The target was eukaryotic translation initiation factor 5A from Aspergillus.

Target sequence: MPTRYSAGHGEYFPRSEDRKENDHTFDEENAVKPVTWSEKSSDLRKNAYIIIEGRPCKVVDISVEESRAMTQVKGVDIFTGRQLEMEFLPDHSVDIPAVRCLEYQLINVDEGFLNLVTQDWVAKDDVKVPVGDIGNQITSDFDAGKDVLVTVVSAMGEEAAVGCKESQKVHKVSYLT

Starting binder sequence: PNSDFFRNILKEVRKYMYKFYREMFRKLREIPDLSESDKEEIGENILKRMKKFDKMFKKFLKEL

Predicted starting complex, target first:
Amino acid sequence: MPTRYSAGHGEYFPRSEDRKENDHTFDEENAVKPVTWSEKSSDLRKNAYIIIEGRPCKVVDISVEESRAMTQVKGVDIFTGRQLEMEFLPDHSVDIPAVRCLEYQLINVDEGFLNLVTQDWVAKDDVKVPVGDIGNQITSDFDAGKDVLVTVVSAMGEEAAVGCKESQKVHKVSYLT
Amino acid sequence: PNSDFFRNILKEVRKYMYKFYREMFRKLREIPDLSESDKEEIGENILKRMKKFDKMFKKFLKEL
């Protein structure tokens, strides 16, 4: 997509400034979110995300071992479900993954792949039908003629379908009020 | 055996129709000077027609 249309300026954008929005047209601190970043362990909370052994994990337990003055964190790998643990000193720097959770409209299932479309009408065809109960539910609901929304989680270059639900007609309700 | 052959042809037709609707979504995104509300309305209409076609297609396959 040409950047001049997305910027709404209507004129040519200088490339040297990354004129996409120039430095002033968007929130600089939040303009580009890194794939990972570091935070102090004292800021870590249950249900937050953390990288353990190179894996994106959701924190399920944080405890302090008083005899060693060490903090223990237990996490669950968001893709595999494997439990992982990490120990650190108070105020240690820990790595945080960017985790995205998006819903897509399912429009077809083709040779083990989900054919999805975004709310911006972008096709996404590279997500595999997950193995197990979720994949069976997606396929069964779709074959039954239901309007299926698929939840896809992305982190650190990995992506998987993790849930589904029947679509609701939110847009049509909005137009009628 | 004739039913299986016809069923396979219909599966291929379904794949082709899906590719056709996917191209319609792509071309919708490429229309210049279309407001976001018009784009959403057209996209929802395309999606609605595709879902109707898919339901009719699945019903036809069940009747084989």

All structures and binding effects described here were computed, and only experiments could confirm them.

## Design 1: Lys39 and Lys48

The binder's second helix received two mutations, Lys39 to Glu and Lys48 to Leu. Lys39 had only grazed target Trp121, and Lys48 had no lasting partner. The pair performed on a par with the starting design in silico and was not kept. Glu39 rested against Trp121 and Leu48 brushed target Ser174, contacts that seemed too peripheral to matter.

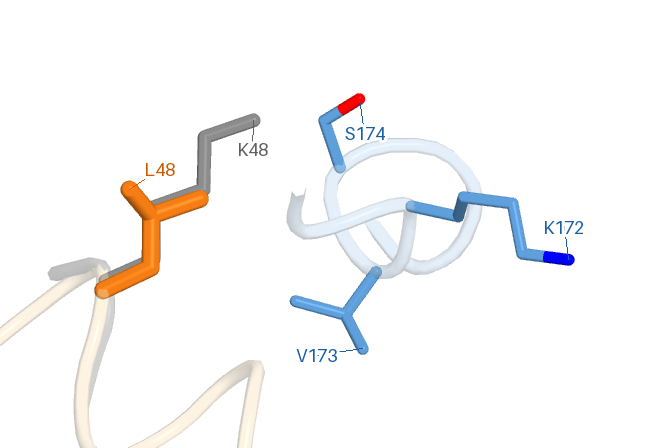
Lys48 to Leu near target Lys172, Val173 and Ser174, with the old side chain gray, the new one orange and target residues blue. Here and below, any dashes link polar atoms that lie close in one sampled model; some don't hold up in repeat predictions, and the text doesn't count them.

## Design 2: Arg29

Binder Arg29 to Asn shortened a first-helix residue that had hydrogen-bonded to the backbone of target Trp121 and lain against Trp121 and Val122. This mutation was expected to enhance affinity and entered the working design. Asn29 kept the backbone bond without the packing, while binder Glu40 gained a hydrogen bond and packing with Trp121. A compact side chain may have let the helices settle more comfortably around the tryptophan.

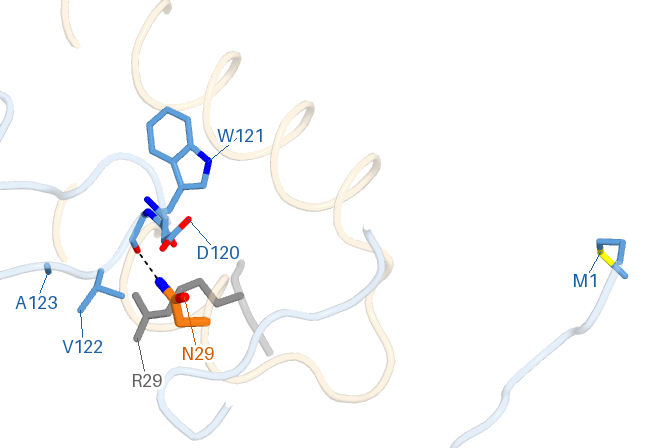
Arg29 to Asn beside target Trp121, Val122 and Ala123.

## Design 3: Glu41

Binder Glu41 to Thr altered a second-helix position with no persistent target contact. Predicted affinity was essentially unchanged, and Glu41 stayed. Threonine found no partner either, suggesting that the position lay outside the interface.

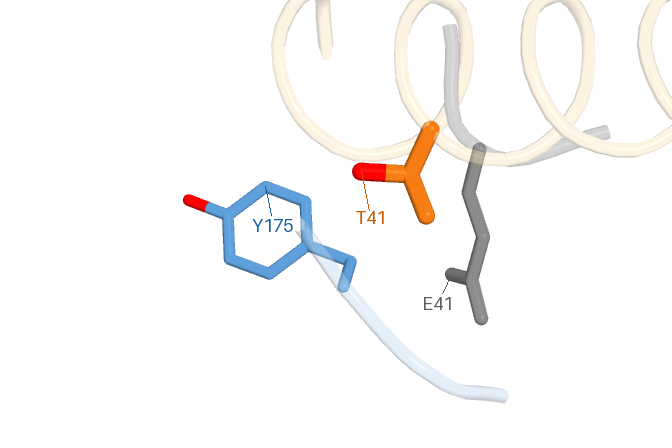
Glu41 to Thr, shown with target Tyr175.

## Design 4: Tyr18 and Leu47

Tyr18 to Leu and Leu47 to Tyr changed both binder helices. Tyr18 had packed against target Ile107 and Asn108, and Leu47 against target Gln105 and Trp121. The combination outperformed the working design in silico, and both mutations were carried forward.

Leu18 sat against target Asn108 and Phe142. Tyr47 retained the leucine's partners, extended to target Ile107 and Asp147, and hydrogen-bonded to Gln105 and Asp147. Binder Arg14 and Lys19 formed salt bridges with target Asp143 and Asp110, respectively, and binder Arg22 met target Asn115, although several contacts around Trp121 disappeared. Broader aromatic packing could have helped, but neither mutation could be credited alone.

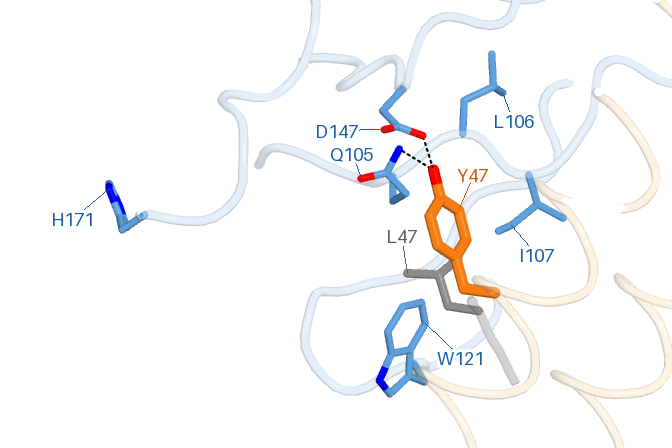
Leu47 to Tyr among target Gln105, Ile107, Trp121 and Asp147.

## Design 5: Lys15 and Leu28

Lys15 to Met and Leu28 to Phe both lay in the binder's first helix. Lys15 had no stable contact at this stage, and Leu28 just skimmed target Trp121. Together they were expected to reduce affinity, so both were dropped. Phe28 packed against Trp121, Met15 found no partner, and the salt bridge between binder Arg14 and target Asp143 was lost. These contacts did not establish which mutation was responsible.

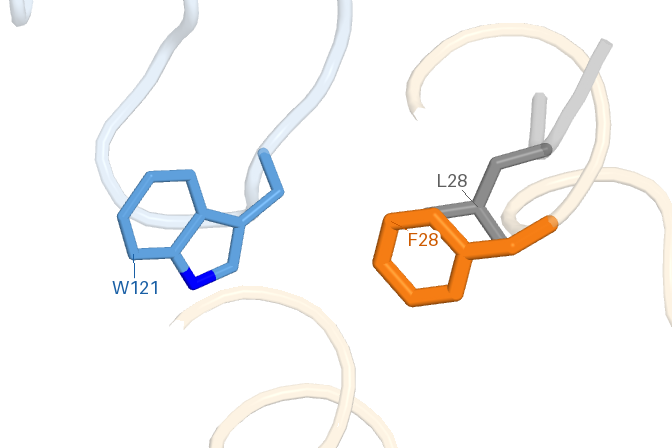
Leu28 to Phe beside target Trp121.

## Design 6: Lys51

Binder Lys51 to Arg preserved a positive charge in the second helix, where lysine had formed a salt bridge with target Asp147 and a hydrogen bond to the backbone of target Lys146. The variant underperformed in silico and was set aside. Arg51 kept both interactions, bonded to the backbone of target Gly145 and packed against target Phe142, while binder Leu18 lost its contact with Phe142. In this design, the bulkier arginine may have disturbed the neighboring packing.

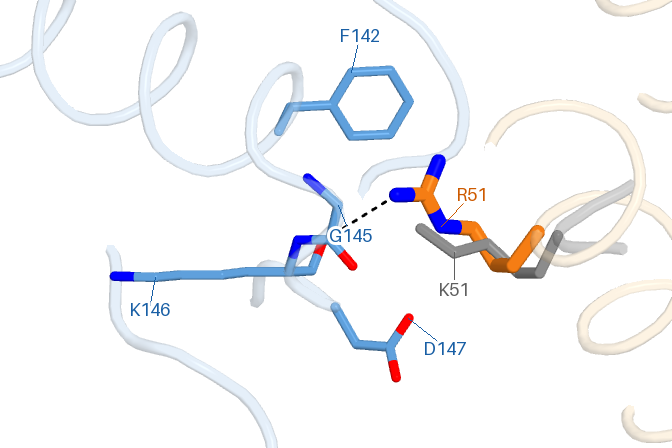
Lys51 to Arg near target Phe142, Gly145, Lys146 and Asp147.

## Design 7: Leu18

Binder Leu18 to Phe enlarged the side chain lying against target Asn108 and Phe142. The design matched the working design in silico, and leucine remained. Phe18 additionally reached target Ile107, but binder Arg14 lost its salt bridge to target Asp143. Either hydrophobic residue appeared to fit.

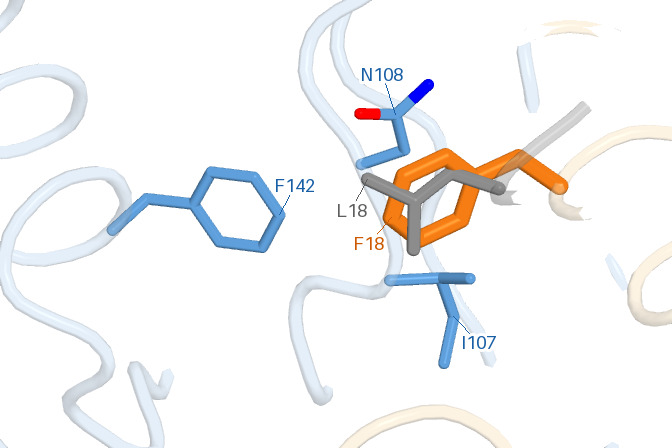
Leu18 to Phe beside target Ile107, Asn108 and Phe142.

## Design 8: Lys51

Binder Lys51 to Thr replaced the residue that engaged target Asp147 and the Lys146 backbone. A large reduction in affinity was expected, and the mutation was discarded. The complex could not be modelled reliably, so its contacts were unknown. Short, uncharged threonine probably could not replace a long, positive side chain reaching toward the aspartate.

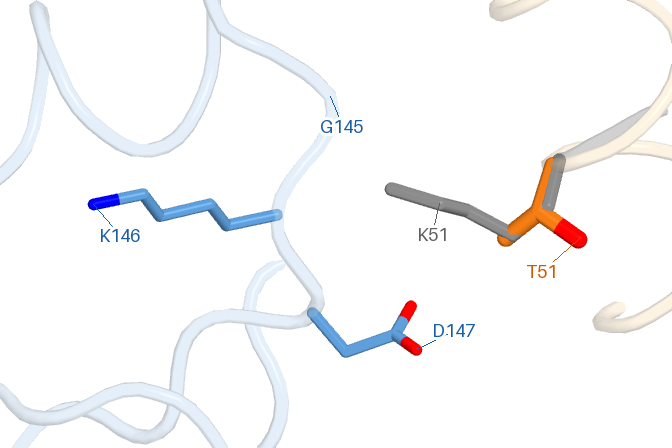
Lys51 to Thr, laid onto the earlier design's pose, with target Gly145, Lys146 and Asp147.

## Design 9: Arg26

Binder Arg26 to Leu changed a first-helix residue that had formed a salt bridge with target Asp125. It underperformed the working design in silico and was not retained. Leu26 packed against target Ala123 instead. A nonpolar side chain may have been a poor match for this spot near an acidic loop.

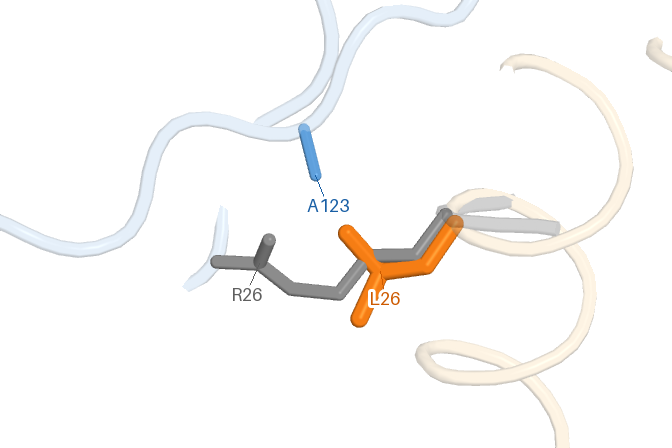
Arg26 to Leu near target Ala123, with the old binder laid onto the new pose.

## Design 10: Arg22

Binder Arg22 to Phe, one helical turn away, replaced an arginine that had rested on target Asn115 and also paired with target Asp125. This mutation was expected to enhance affinity greatly and joined the working design.

Phe22 spread across target Ile107, Asn115, Leu116, Val117, Ala123 and Asp125. Its ring probably covered this largely nonpolar strand surface far better than a flexible, charged chain had. Binder Arg14 traded its salt bridge with target Asp143 for packing and a backbone hydrogen bond at target Phe142, and the backbone of binder Lys15 bonded to target Asn108. The gain came despite lost hydrogen bonds from binder Tyr47 to target Asp147 and from binder Lys51 to target Lys146.

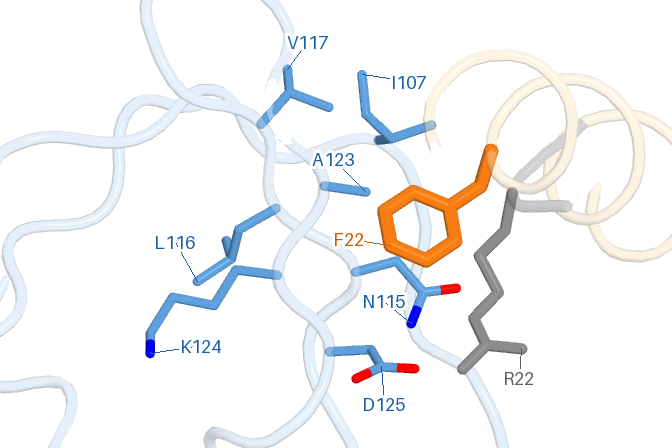
Arg22 to Phe among target Ile107, Asn115, Leu116, Val117, Ala123 and Asp125.

## Design 11: Lys48

Binder Lys48 to Gln altered a residue that now leaned on target Leu176. Expected affinity held steady, and lysine was retained. Gln48 made no lasting contact, and binder Glu40 came close to the similarly charged target Asp120. The Leu176 contact appeared dispensable.

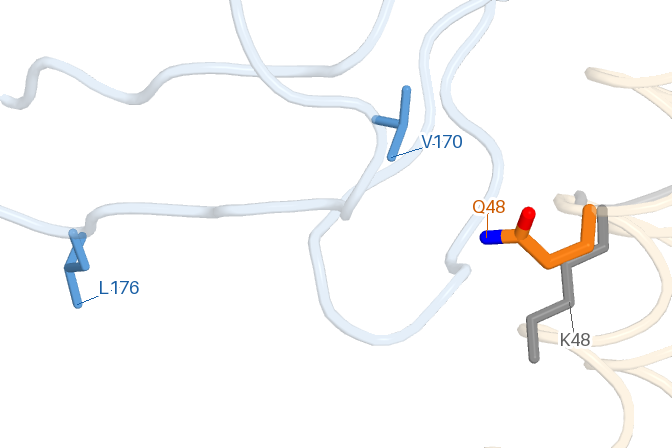
Lys48 to Gln near target Val170 and Leu176.

## Design 12: Glu44

Binder Glu44 to Tyr placed a ring at a second-helix position that had only brushed target Trp121. The result was level with the working design in silico and was not adopted. Tyr44 packed against target Lys172, and binder Glu40 again approached target Asp120. Added packing at this edge seemed to offer no net benefit.

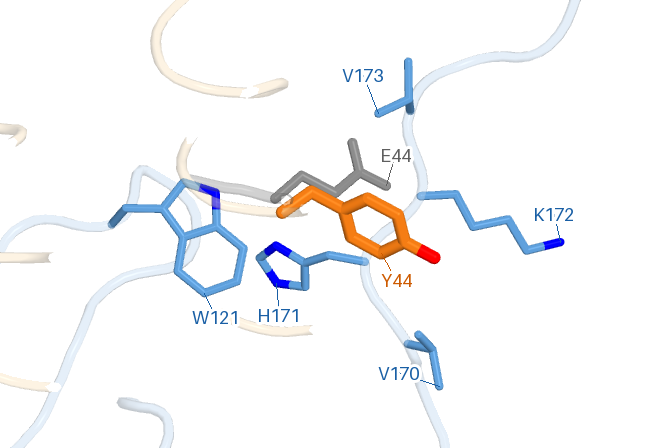
Glu44 to Tyr near target Trp121 and Lys172.

## Design 13: Lys51 and Lys55

Lys51 to Arg was combined with Lys55 to Gln in the binder's second helix. Lys51 had paired with target Asp147 and touched target Val173, whereas Lys55 had no regular partner. The pair left predicted affinity about the same, and both lysines stayed.

Arg51 bonded to the backbone of target Gly145 and packed against Asp147 without a salt bridge. Gln55 stayed clear of the target, and binder Tyr47 regained its hydrogen bond to Asp147. Arginine's earlier penalty was absent, but either Gln55 or the Phe22 background could have explained that.

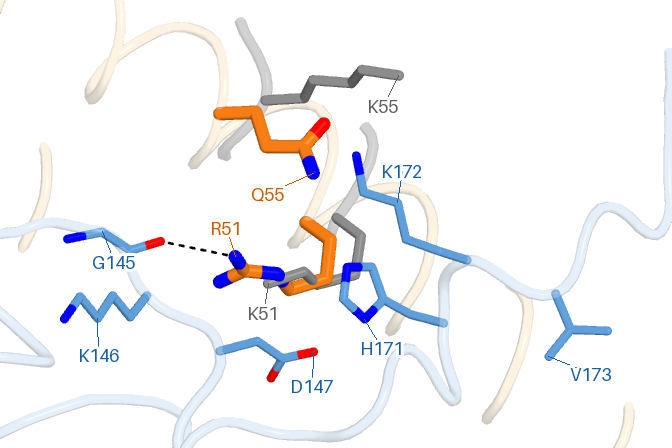
Lys51 to Arg and Lys55 to Gln, with target Gly145, Lys146, Asp147 and Val173.

## Design 14: Arg26

Binder Arg26 to Glu reversed the charge of the residue paired with target Asp125. In silico, it neither outperformed nor underperformed the working design, which kept arginine. Glu26 sat near Asp125 and binder Glu40 near target Asp120, both potentially repulsive, while binder Asn29 gained a hydrogen bond to the backbone of target Ala123. With Phe22 present, the salt bridge appeared unnecessary.

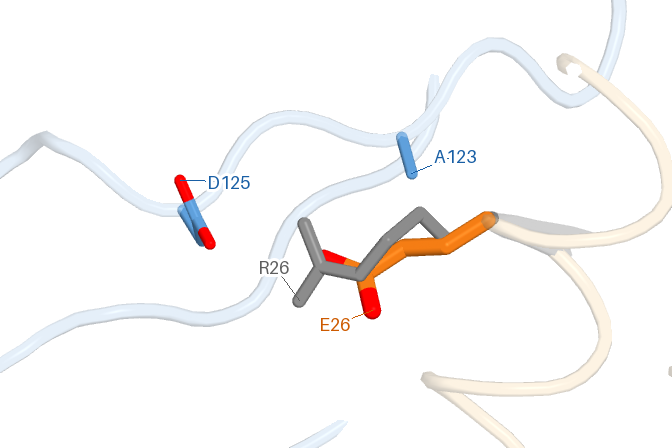
Arg26 to Glu near target Ala123 and Asp125.

## Design 15: Asn29

Binder Asn29 to Ser trimmed a residue that had bonded to the backbone of target Trp121 and packed against target Val122. No clear change in affinity was expected, so asparagine remained. Ser29 only grazed Trp121, Val122 and target Ala123, while binder Arg26 settled against Ala123. Small size may have mattered more here than the hydrogen bond.

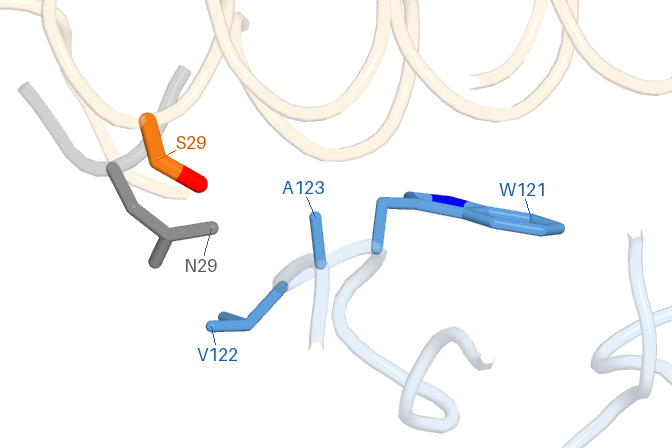
Asn29 to Ser beside target Trp121, Val122 and Ala123.

## Design 16: Tyr47

Binder Tyr47 to Phe removed the hydroxyl from a ring lying against target Gln105, Ile107, Trp121 and Val173. The two designs performed alike in silico, and tyrosine was kept. Phe47 preserved all but the Val173 contact, suggesting that the hydroxyl contributed little at this stage.

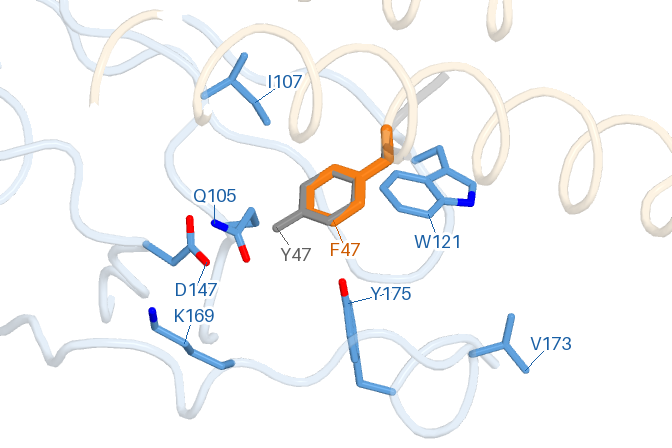
Tyr47 to Phe among target Gln105, Ile107, Trp121 and Val173.

## The final design and the target's preferences

Design 10 was the best overall, carrying Tyr18 to Leu, Arg22 to Phe, Arg29 to Asn and Leu47 to Tyr. It outperformed the starting design by a wide margin in silico, with a confidently modelled interface.

Final binder sequence: PNSDFFRNILKEVRKYMLKFYFEMFRKLNEIPDLSESDKEEIGENIYKRMKKFDKMFKKFLKEL

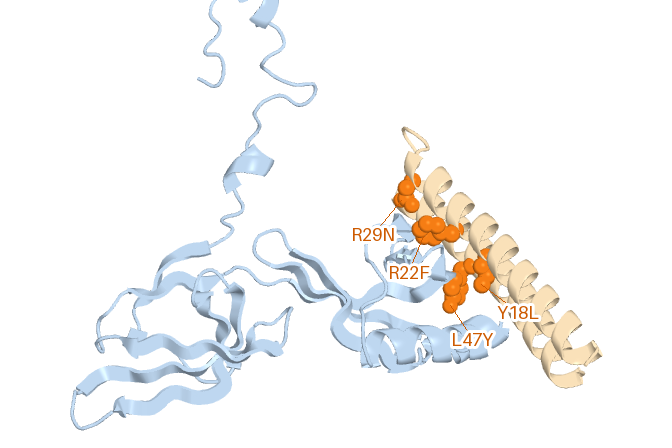
The final complex, with the target pale blue, the binder pale orange and side chains that differ from the start as orange spheres.

The predictions favored hydrophobic coverage of the target's strands around Ile107, Val117 and Trp121. Binder Phe22 was central, supported by Phe25, Met50 and either Tyr or Phe at position 47. Binder position 18 accepted Leu or Phe against target Asn108 and Phe142, and position 29 suited a small polar residue.

Near target Asp147, the predictions favored a long, positive side chain at binder position 51, with lysine the safest choice. Binder Lys19 paired with target Asp110, though its contribution was never tested alone. Binder position 26 tolerated either charge once Phe22 was present, and mutations at 39, 41, 44 and 48 offered no gain. The choices to avoid were Thr at 51, Leu at 26, Met15 combined with Phe28, and arginine at 22 or 29.